Recognition of a charged and hydrophobic helical surface by a nanobody

A surface that mixes charges with hydrophobic side chains poses a double problem: a binder must cover the nonpolar parts while supplying partners for the polar groups it takes out of water. The target here, the addiction module toxin RelE from Alphaproteobacteria, presented such a surface. All structures and outcomes below were computed by a structure prediction model rather than measured, and real binding may differ.

Target sequence: MRVIWAPAALRDIDLIYTYVMAFNPDAAVHLAERLLVTGESLGELPERGRPISGDRRELLIVWPYIIRYRIDGDEVRIMRVRHGRRMPLP

Starting nanobody: QLQLVESGGGLVQAGGSLRLSCTASGSAFSMGWFRQGPGKEREFVAYIDWDVGYTYYADSVKGRFTISRDNAKNTLYLQMNSLKSEDTAVYYCAAKKYLIVGPLVWGKGTRVTVSS

Computed backbone of the complex, before any changes:
């Protein structure tokens, strides 16, 4: 399936990266990379995340961050990337 | 090379207001403000995106501080209202030269002192 990143999801990653980069540059790079690679993997494994409501799913594999997405026809649409409780950390 | 220069810091009484400015010498994507108080670690203050002006604030400043940018002037602002002594810090402008990844570019900082 084709993976489409909503503008809001890209902004979420950019915000997360900006926050973490200020304190731990190596961690920021690894986190952004993991989030992007994990999101792209949904093109091959679209049902990897757990259902939450309707066509929406959540993938909780990059703790403490959550990838929220939808399966929409032949596409996986990544809607948001958020901290499980709040942002920015702590 | 992207360079950032902050201004607008100074001494202000508690309850007062200040507006910080940060002028960028080149193209920047997302931008933000951080601060470091005496004897404290640097902390996040505010973020603004590169496109439609989505903003995000630390809980400690929500409702009192407003981040904005003027792309025509290549300038980032932080309007600080209802200042408290705990807002005393060196305030740093930060910007990204690239989307998503890459190093942060930092300004030299501007000092804000809030007296009681």
């Amino acid at each position: 399936m084709r993976v489409i990143w909503a503008p809001a999801a890209l902004r979420d990653i950019d915000l997360i990266y900006t926050y973490v980069m200020a304190f731990n540059p190596d961690a920021a790079v690894h986190l952004a990379e993991r989030l992007l690679v994990t999101g792209e993997s949904l093109g091959e494994l679209p049902e990897r995340g757990r259902p939450i409501s309707g066509d929406r799913r959540e993938l909780l594999i990059v703790w403490p961050y959550i990838i929220r997405y939808r399966i929409d026809g032949d596409e996986v649409r990544i809607m948001r990337v958020r901290h499980g409780r709040r942002m920015p950390l702590p | 090379q992207l360079q950032l220069v902050e201004s607008g810091g100074g001494l202000v009484q508690a309850g007062g207001s200040l507006r910080l400015s940060c002028t960028a010498s080149g193209s920047a994507f997302s931008m933000g403000w951080f601060r470091q108080g005496p004897g404290k670690e640097r902390e996040f203050v505010a973020y603004i995106d590169w496109d439609v002006g989505y903003t995000y604030y630390a809980d400690s400043v929500k409702g009192r501080f407003t981040i904005s940018r003027d792309n025509a002037k290549n300038t980032l602002y932080l309007q600080m209202n209802s200042l408290k002594s705990e807002d005393t810090a060196v305030y740093y402008c930060a910007a990204k030269k690239y989307l998503i990844v890459g190093p942060l570019v930092w300004g030299k900082g501007t000092r804000v002192t809030v007296s009681s």

Numbering runs sequentially along each chain. Initially, the binder's Ser30, Tyr47, Lys96 and Ile100 surrounded Asp14 on a target helix. Binder Asp49 paired with target Arg11, while binder Phe34, Leu104 and Trp106 covered target Ala22 farther along that helix.

The first candidate, S30T with P103A, was predicted to destabilize the complex greatly. Binder Ser30 had hydrogen-bonded to target Asp14, and binder Pro103 had grazed target Tyr17 and Met21. No reliable binding geometry emerged, and neither mutation could be blamed alone.

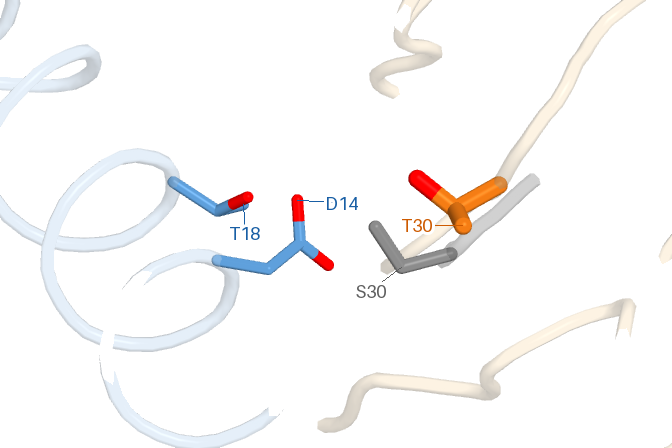
S30T near target Asp14 and Thr18, with the old side chain gray, the new one orange and target residues blue. Here and below, any dashes link polar atoms that lie close in one sampled model; some don't hold up in repeat predictions, and the text doesn't count them.

Y54E, in the binder's CDR2 loop, was predicted to be tolerated, with no clear change, and was not kept. Packing against target Arg11 gave way to a salt bridge, and binder Val52 now leaned on that arginine, plausibly an even exchange.

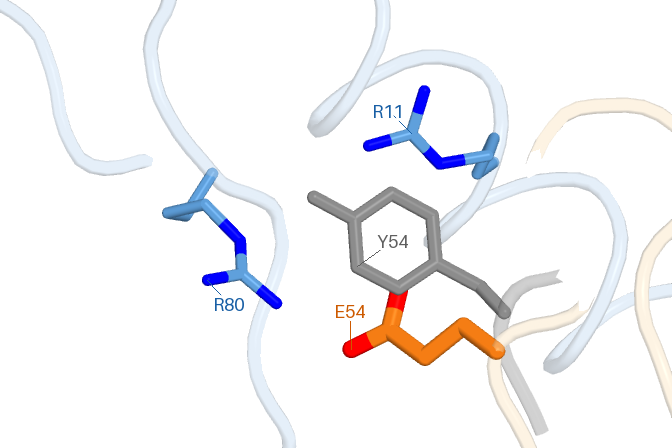
Y54E with target Arg11 and Arg80.

With W50D, L99M and V101F, the modelled interaction got weaker. Binder Phe101 extended from target Tyr17 to Ala32, but Asp50 lost the tryptophan's packing on target Arg11 and Asp14, and Met99 found no lasting partner. The binder also lost Asp49's salt bridge, Ile100's backbone hydrogen bond and Tyr56's contact with target Pro88. These losses probably outweighed the gains.

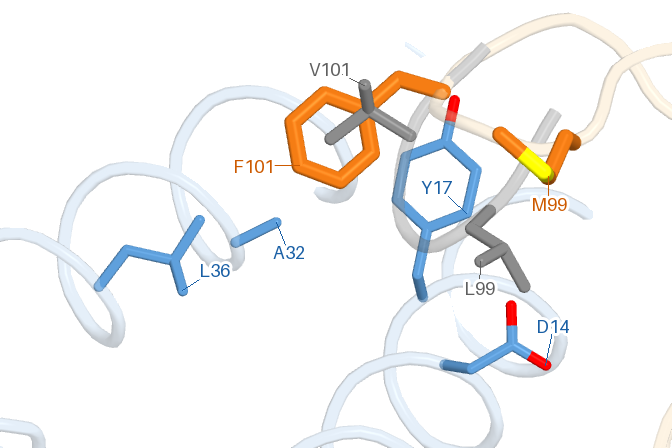
V101F and L99M with target Asp14, Tyr17, Ala32 and Leu36.

P103L with L104V, both in CDR3, was computed to be highly unfavorable. Binder Leu104 had rested on target Thr18, Met21 and Ala22. The shorter valine may have failed to span them, although the candidate could not be placed confidently and removing proline could also have altered the loop.

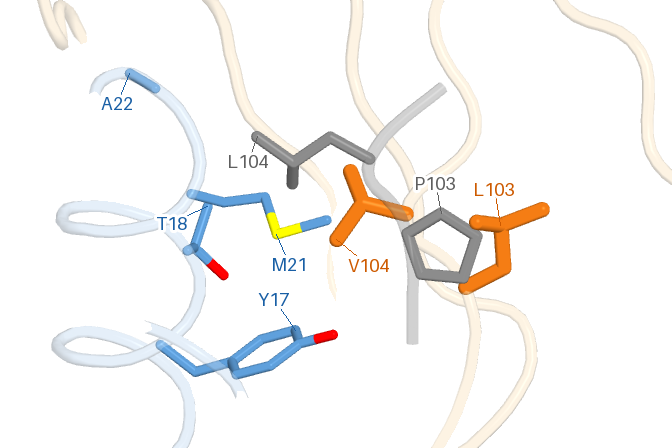
L104V and P103L with target Tyr17, Thr18, Met21 and Ala22.

L104H alone was predicted to be severely damaging, leaving the binding mode uncertain. This isolated the importance of binder Leu104. A flat, polar imidazole presumably suited the largely nonpolar patch around target Met21 and Ala22 less well than leucine did.

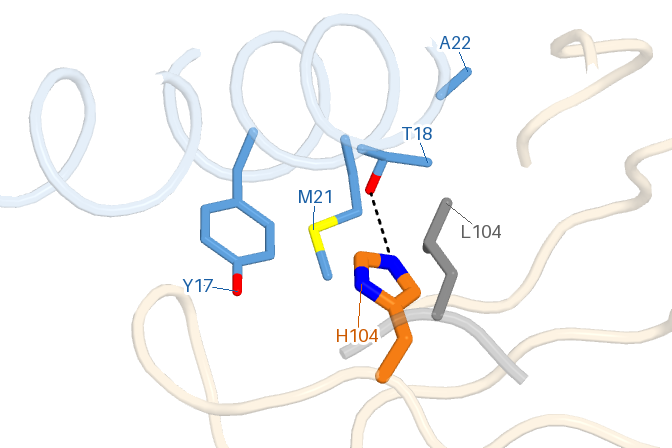
L104H beside target Tyr17, Thr18, Met21 and Ala22.

A candidate carrying D51W, G102D and P103F was predicted to bind far more weakly, with no dependable arrangement on the target. Binder Asp51 and Pro103 had made only glancing contacts, but the backbone of Gly102 had hydrogen-bonded to target Tyr17. Replacing glycine may have disturbed that close approach, though either new aromatic ring could also have interfered.

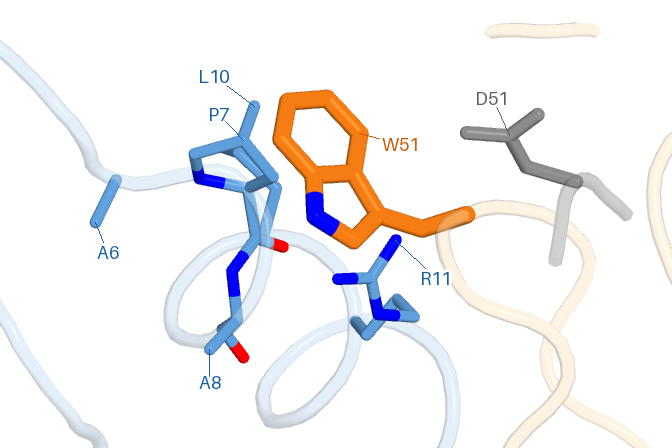
D51W, with the variant superimposed on the earlier pose, near target Pro7, Leu10 and Arg11.

S30K with L104R made the modelled interaction much weaker. Long cationic side chains replaced both a small hydrogen-bonding partner of target Asp14 and the leucine over target Met21. Crowding or burial of charge was plausible, but the structure was too uncertain to tell.

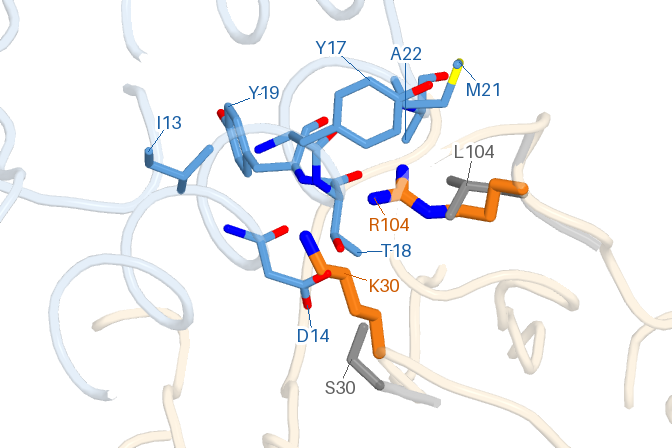
L104R and S30K, overlaid on the earlier pose, with target Asp14, Thr18, Met21 and Ala22.

F29Y, L99F and V101F together were predicted to stabilize the complex. Binder Phe99 lay against target Leu10 and Asp14, where leucine had scarcely reached Asp14. Binder Phe101 kept valine's contact with target Tyr17 and added Ala32, Glu33 and Leu36 on the neighboring helix. Elsewhere in the binder, Tyr29 made no steady contact, Tyr54 gained a hydrogen bond to target Asp12, and Trp50 lost its packing. Broader aromatic coverage probably helped, although no mutation was isolated. This replaced the start as the best design so far.

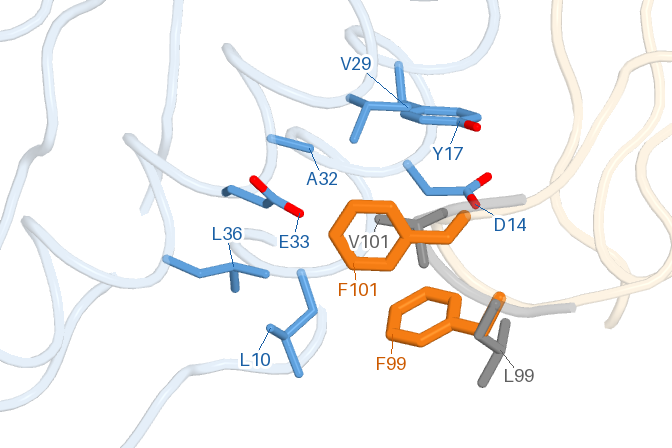
V101F and L99F with target Leu10, Asp14, Tyr17, Ala32, Glu33 and Leu36.

On that background, F99Y was computed to be strongly unfavorable and gave no trustworthy placement. The only addition was a hydroxyl on the ring that had covered target Leu10 and Asp14, suggesting that it lacked room or a hydrogen-bonding partner.

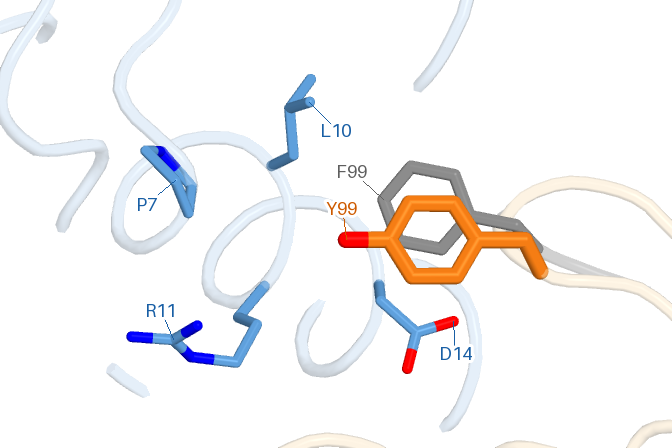
F99Y with target Pro7, Leu10, Arg11 and Asp14.

Y47F with L104T was predicted to destabilize the complex severely. The first mutation removed the hydroxyl bonded to target Asp14, and the second put a smaller, polar residue where leucine had covered target Met21 and Ala22. Either could have mattered, and the new contacts remained unresolved.

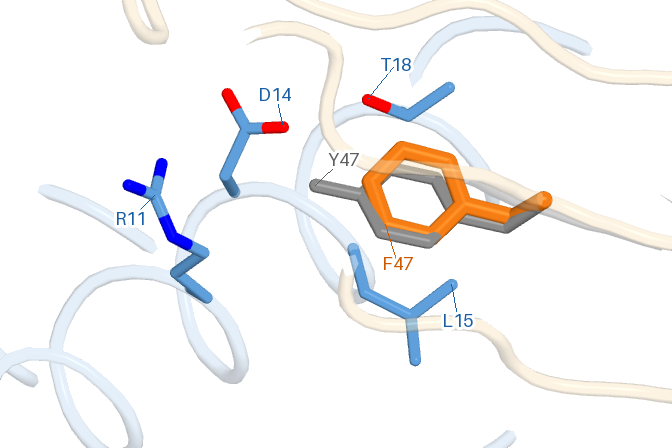
Y47F, with the variant placed on the earlier pose, near target Arg11, Asp14, Leu15 and Thr18.

V52E was predicted to be advantageous and joined the best design so far. Neither valine nor glutamate at this CDR2 position touched the target consistently, so direct contacts did not explain the gain.

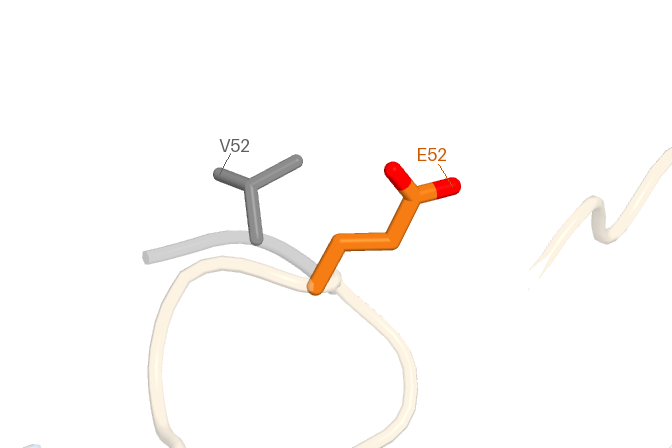
V52E, with no target residue near enough to be drawn.

Combining Y54D with F99Y made the modelled interaction far weaker and its geometry doubtful. Binder Tyr54 had lain across target Arg11, Asp12 and Leu15, hydrogen-bonding to Asp12. Aspartate could hardly cover the same area, but F99Y had already been very damaging alone, so the cost of Y54D was unknown.

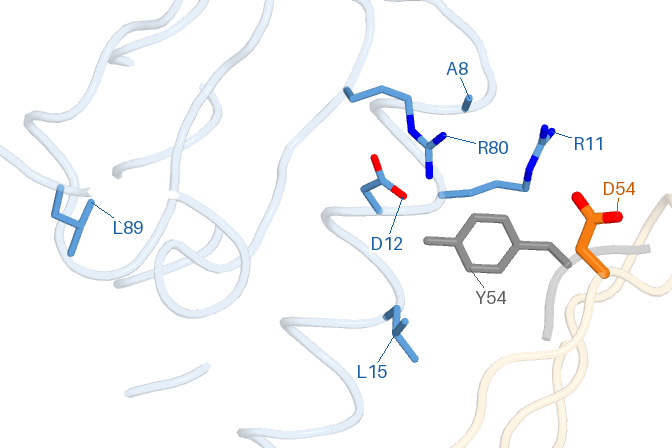
Y54D with target Arg11, Asp12, Leu15 and Arg80.

The candidate with Y47F, Y56Q and K96F was predicted to bind more weakly, and in a different orientation. Binder Phe47 retained contact with target Thr18 but could not hydrogen-bond to Asp14, and Phe96 lost lysine's salt bridge to that aspartate. Binder Gln56 met target Thr18, Tyr19 and Ala22, whereas tyrosine had held Leu15 and the tail from Pro88 to Pro90. Losing these anchors together may have allowed the shift.

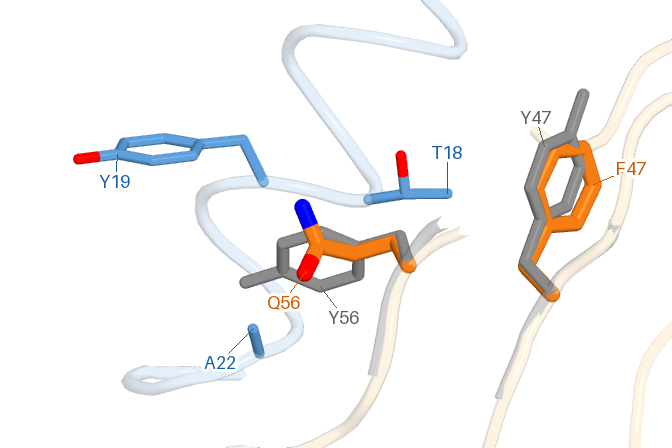
Y56Q and Y47F, with the old binder superimposed on the new pose, near target Thr18, Tyr19 and Ala22.

G53E was computed to be roughly neutral and was not carried forward. Binder Gly53 had only brushed target Arg11, and glutamate formed no persistent contact, consistent with a peripheral position.

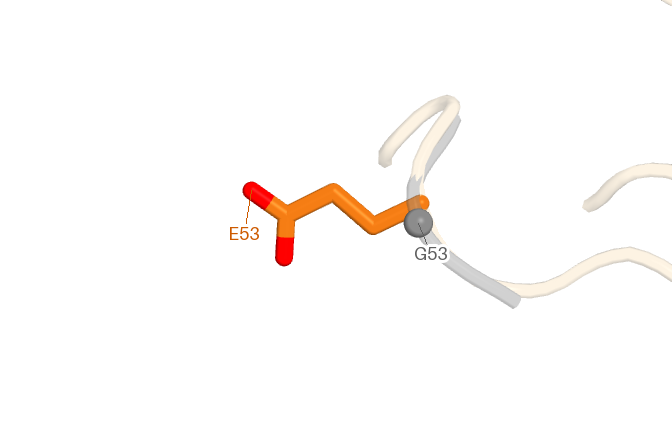
G53E, with no target residue within drawing distance.

Y56M with I100V was predicted to be damaging. Binder Met56 still touched target Leu15 and Leu89 but lost tyrosine's packing on Pro88 and Pro90 and its hydrogen bonds to the tail's backbone. Binder Val100 preserved isoleucine's contacts and added target Tyr17, making Y56M the likelier cause.

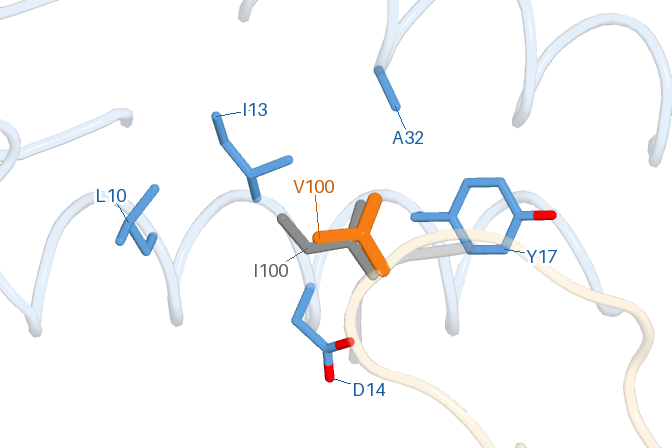
I100V with target Ile13, Asp14 and Tyr17.

With Y56F and F101T, the modelled interaction got much weaker. Binder Phe56 kept only target Leu15, releasing the tail. Binder Thr101 hardly reached target Tyr17 and lost the neighboring helix, while binder Phe99 came away from target Asp14. Coverage shrank on both flanks of the site, which probably explained the decline.

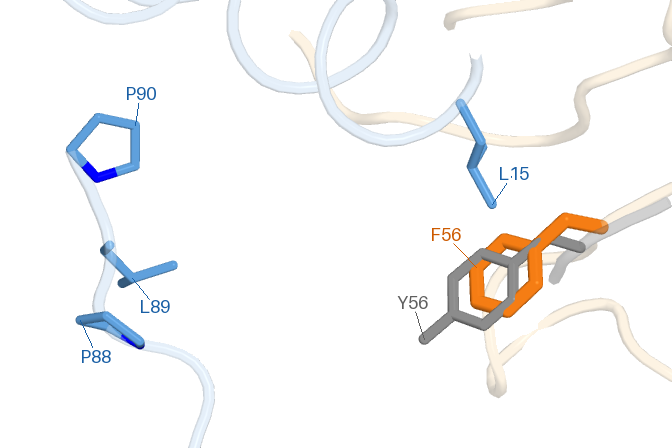
Y56F with target Leu15, Pro88, Leu89 and Pro90.

Y29M with Y47M was computed to be very unfavorable, and no convincing complex emerged. Binder Tyr29 had merely skimmed target Asp14, whereas Tyr47 had hydrogen-bonded to it and rested on target Leu15 and Thr18. Losing the ring and hydroxyl of Tyr47 was the more plausible cause, though it was not tested alone.

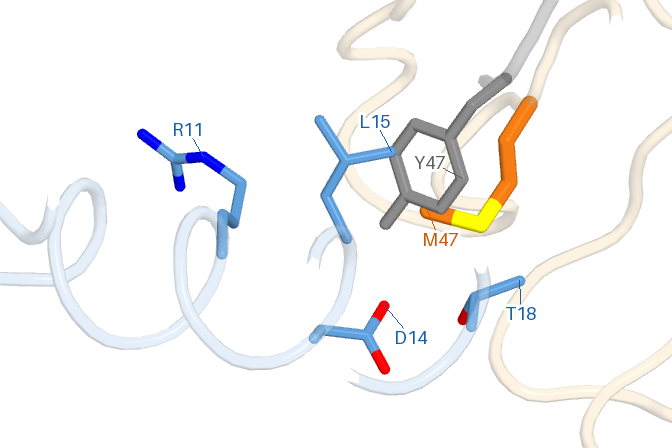
Y47M with target Arg11, Asp14, Leu15 and Thr18.

The candidate with Y98K and I100V was predicted to bind more tightly, and both mutations were kept. Binder Lys98, like the tyrosine before it, only grazed target Asp14. Binder Val100 retained packing on target Ile13 and Asp14 and the backbone hydrogen bond to Asp14, and again added Tyr17. Elsewhere, binder Trp50 regained target Asp14, binder Asp59 formed a salt bridge with target Arg86, and binder Lys96 hydrogen-bonded to target Thr18. These changes suggested a resettling of the interface that could not be assigned to either mutation alone.

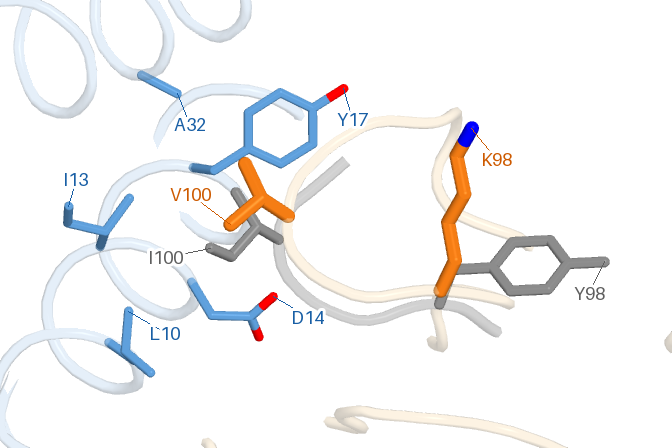
I100V and Y98K with target Leu10, Ile13, Asp14 and Tyr17.

This candidate was the best overall. Carrying F29Y, V52E, Y98K, L99F, I100V and V101F, it had a confidently modelled interface and was predicted to be far more favorable than the start.

Final sequence: QLQLVESGGGLVQAGGSLRLSCTASGSAYSMGWFRQGPGKEREFVAYIDWDEGYTYYADSVKGRFTISRDNAKNTLYLQMNSLKSEDTAVYYCAAKKKFVFGPLVWGKGTRVTVSS

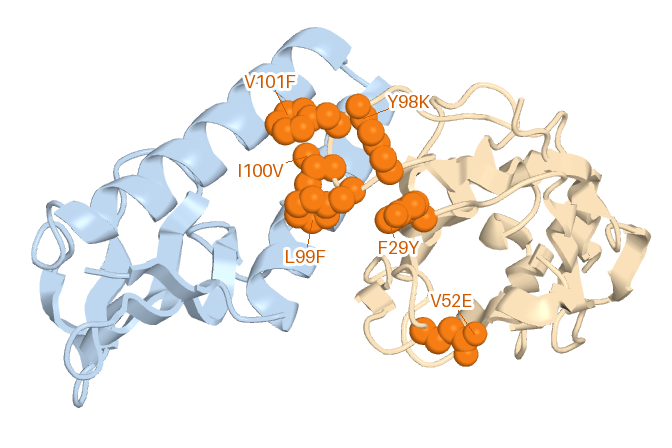
The final complex, with the target pale blue, the binder pale orange and side chains that differ from the start as orange spheres.

Overall, the predictions favored a binder that surrounded target Asp14 with polar partners: hydroxyls from Ser30 and Tyr47, a positive charge from Lys96 and the backbone of Val100. Acidic binder residues complemented the target's arginines, with Asp49 and Asp51 at Arg11 and Asp59 at Arg86. Glutamate was also preferred to valine at binder position 52, without an evident contact.

Around this polar center, the predictions favored hydrophobic cover: binder Phe99 over target Leu10, binder Phe101 between target Tyr17 and the neighboring helix, binder Leu104 over target Met21 and Ala22, and binder Tyr56 along the target's tail. The clearest things to avoid in the binder were tyrosine at 99 and histidine at 104. Combined mutations also argued, less directly, against other replacements of Leu104, a small polar residue at 101, changes to Gly102 and Pro103, and giving up Ser30, Tyr47 or Tyr56.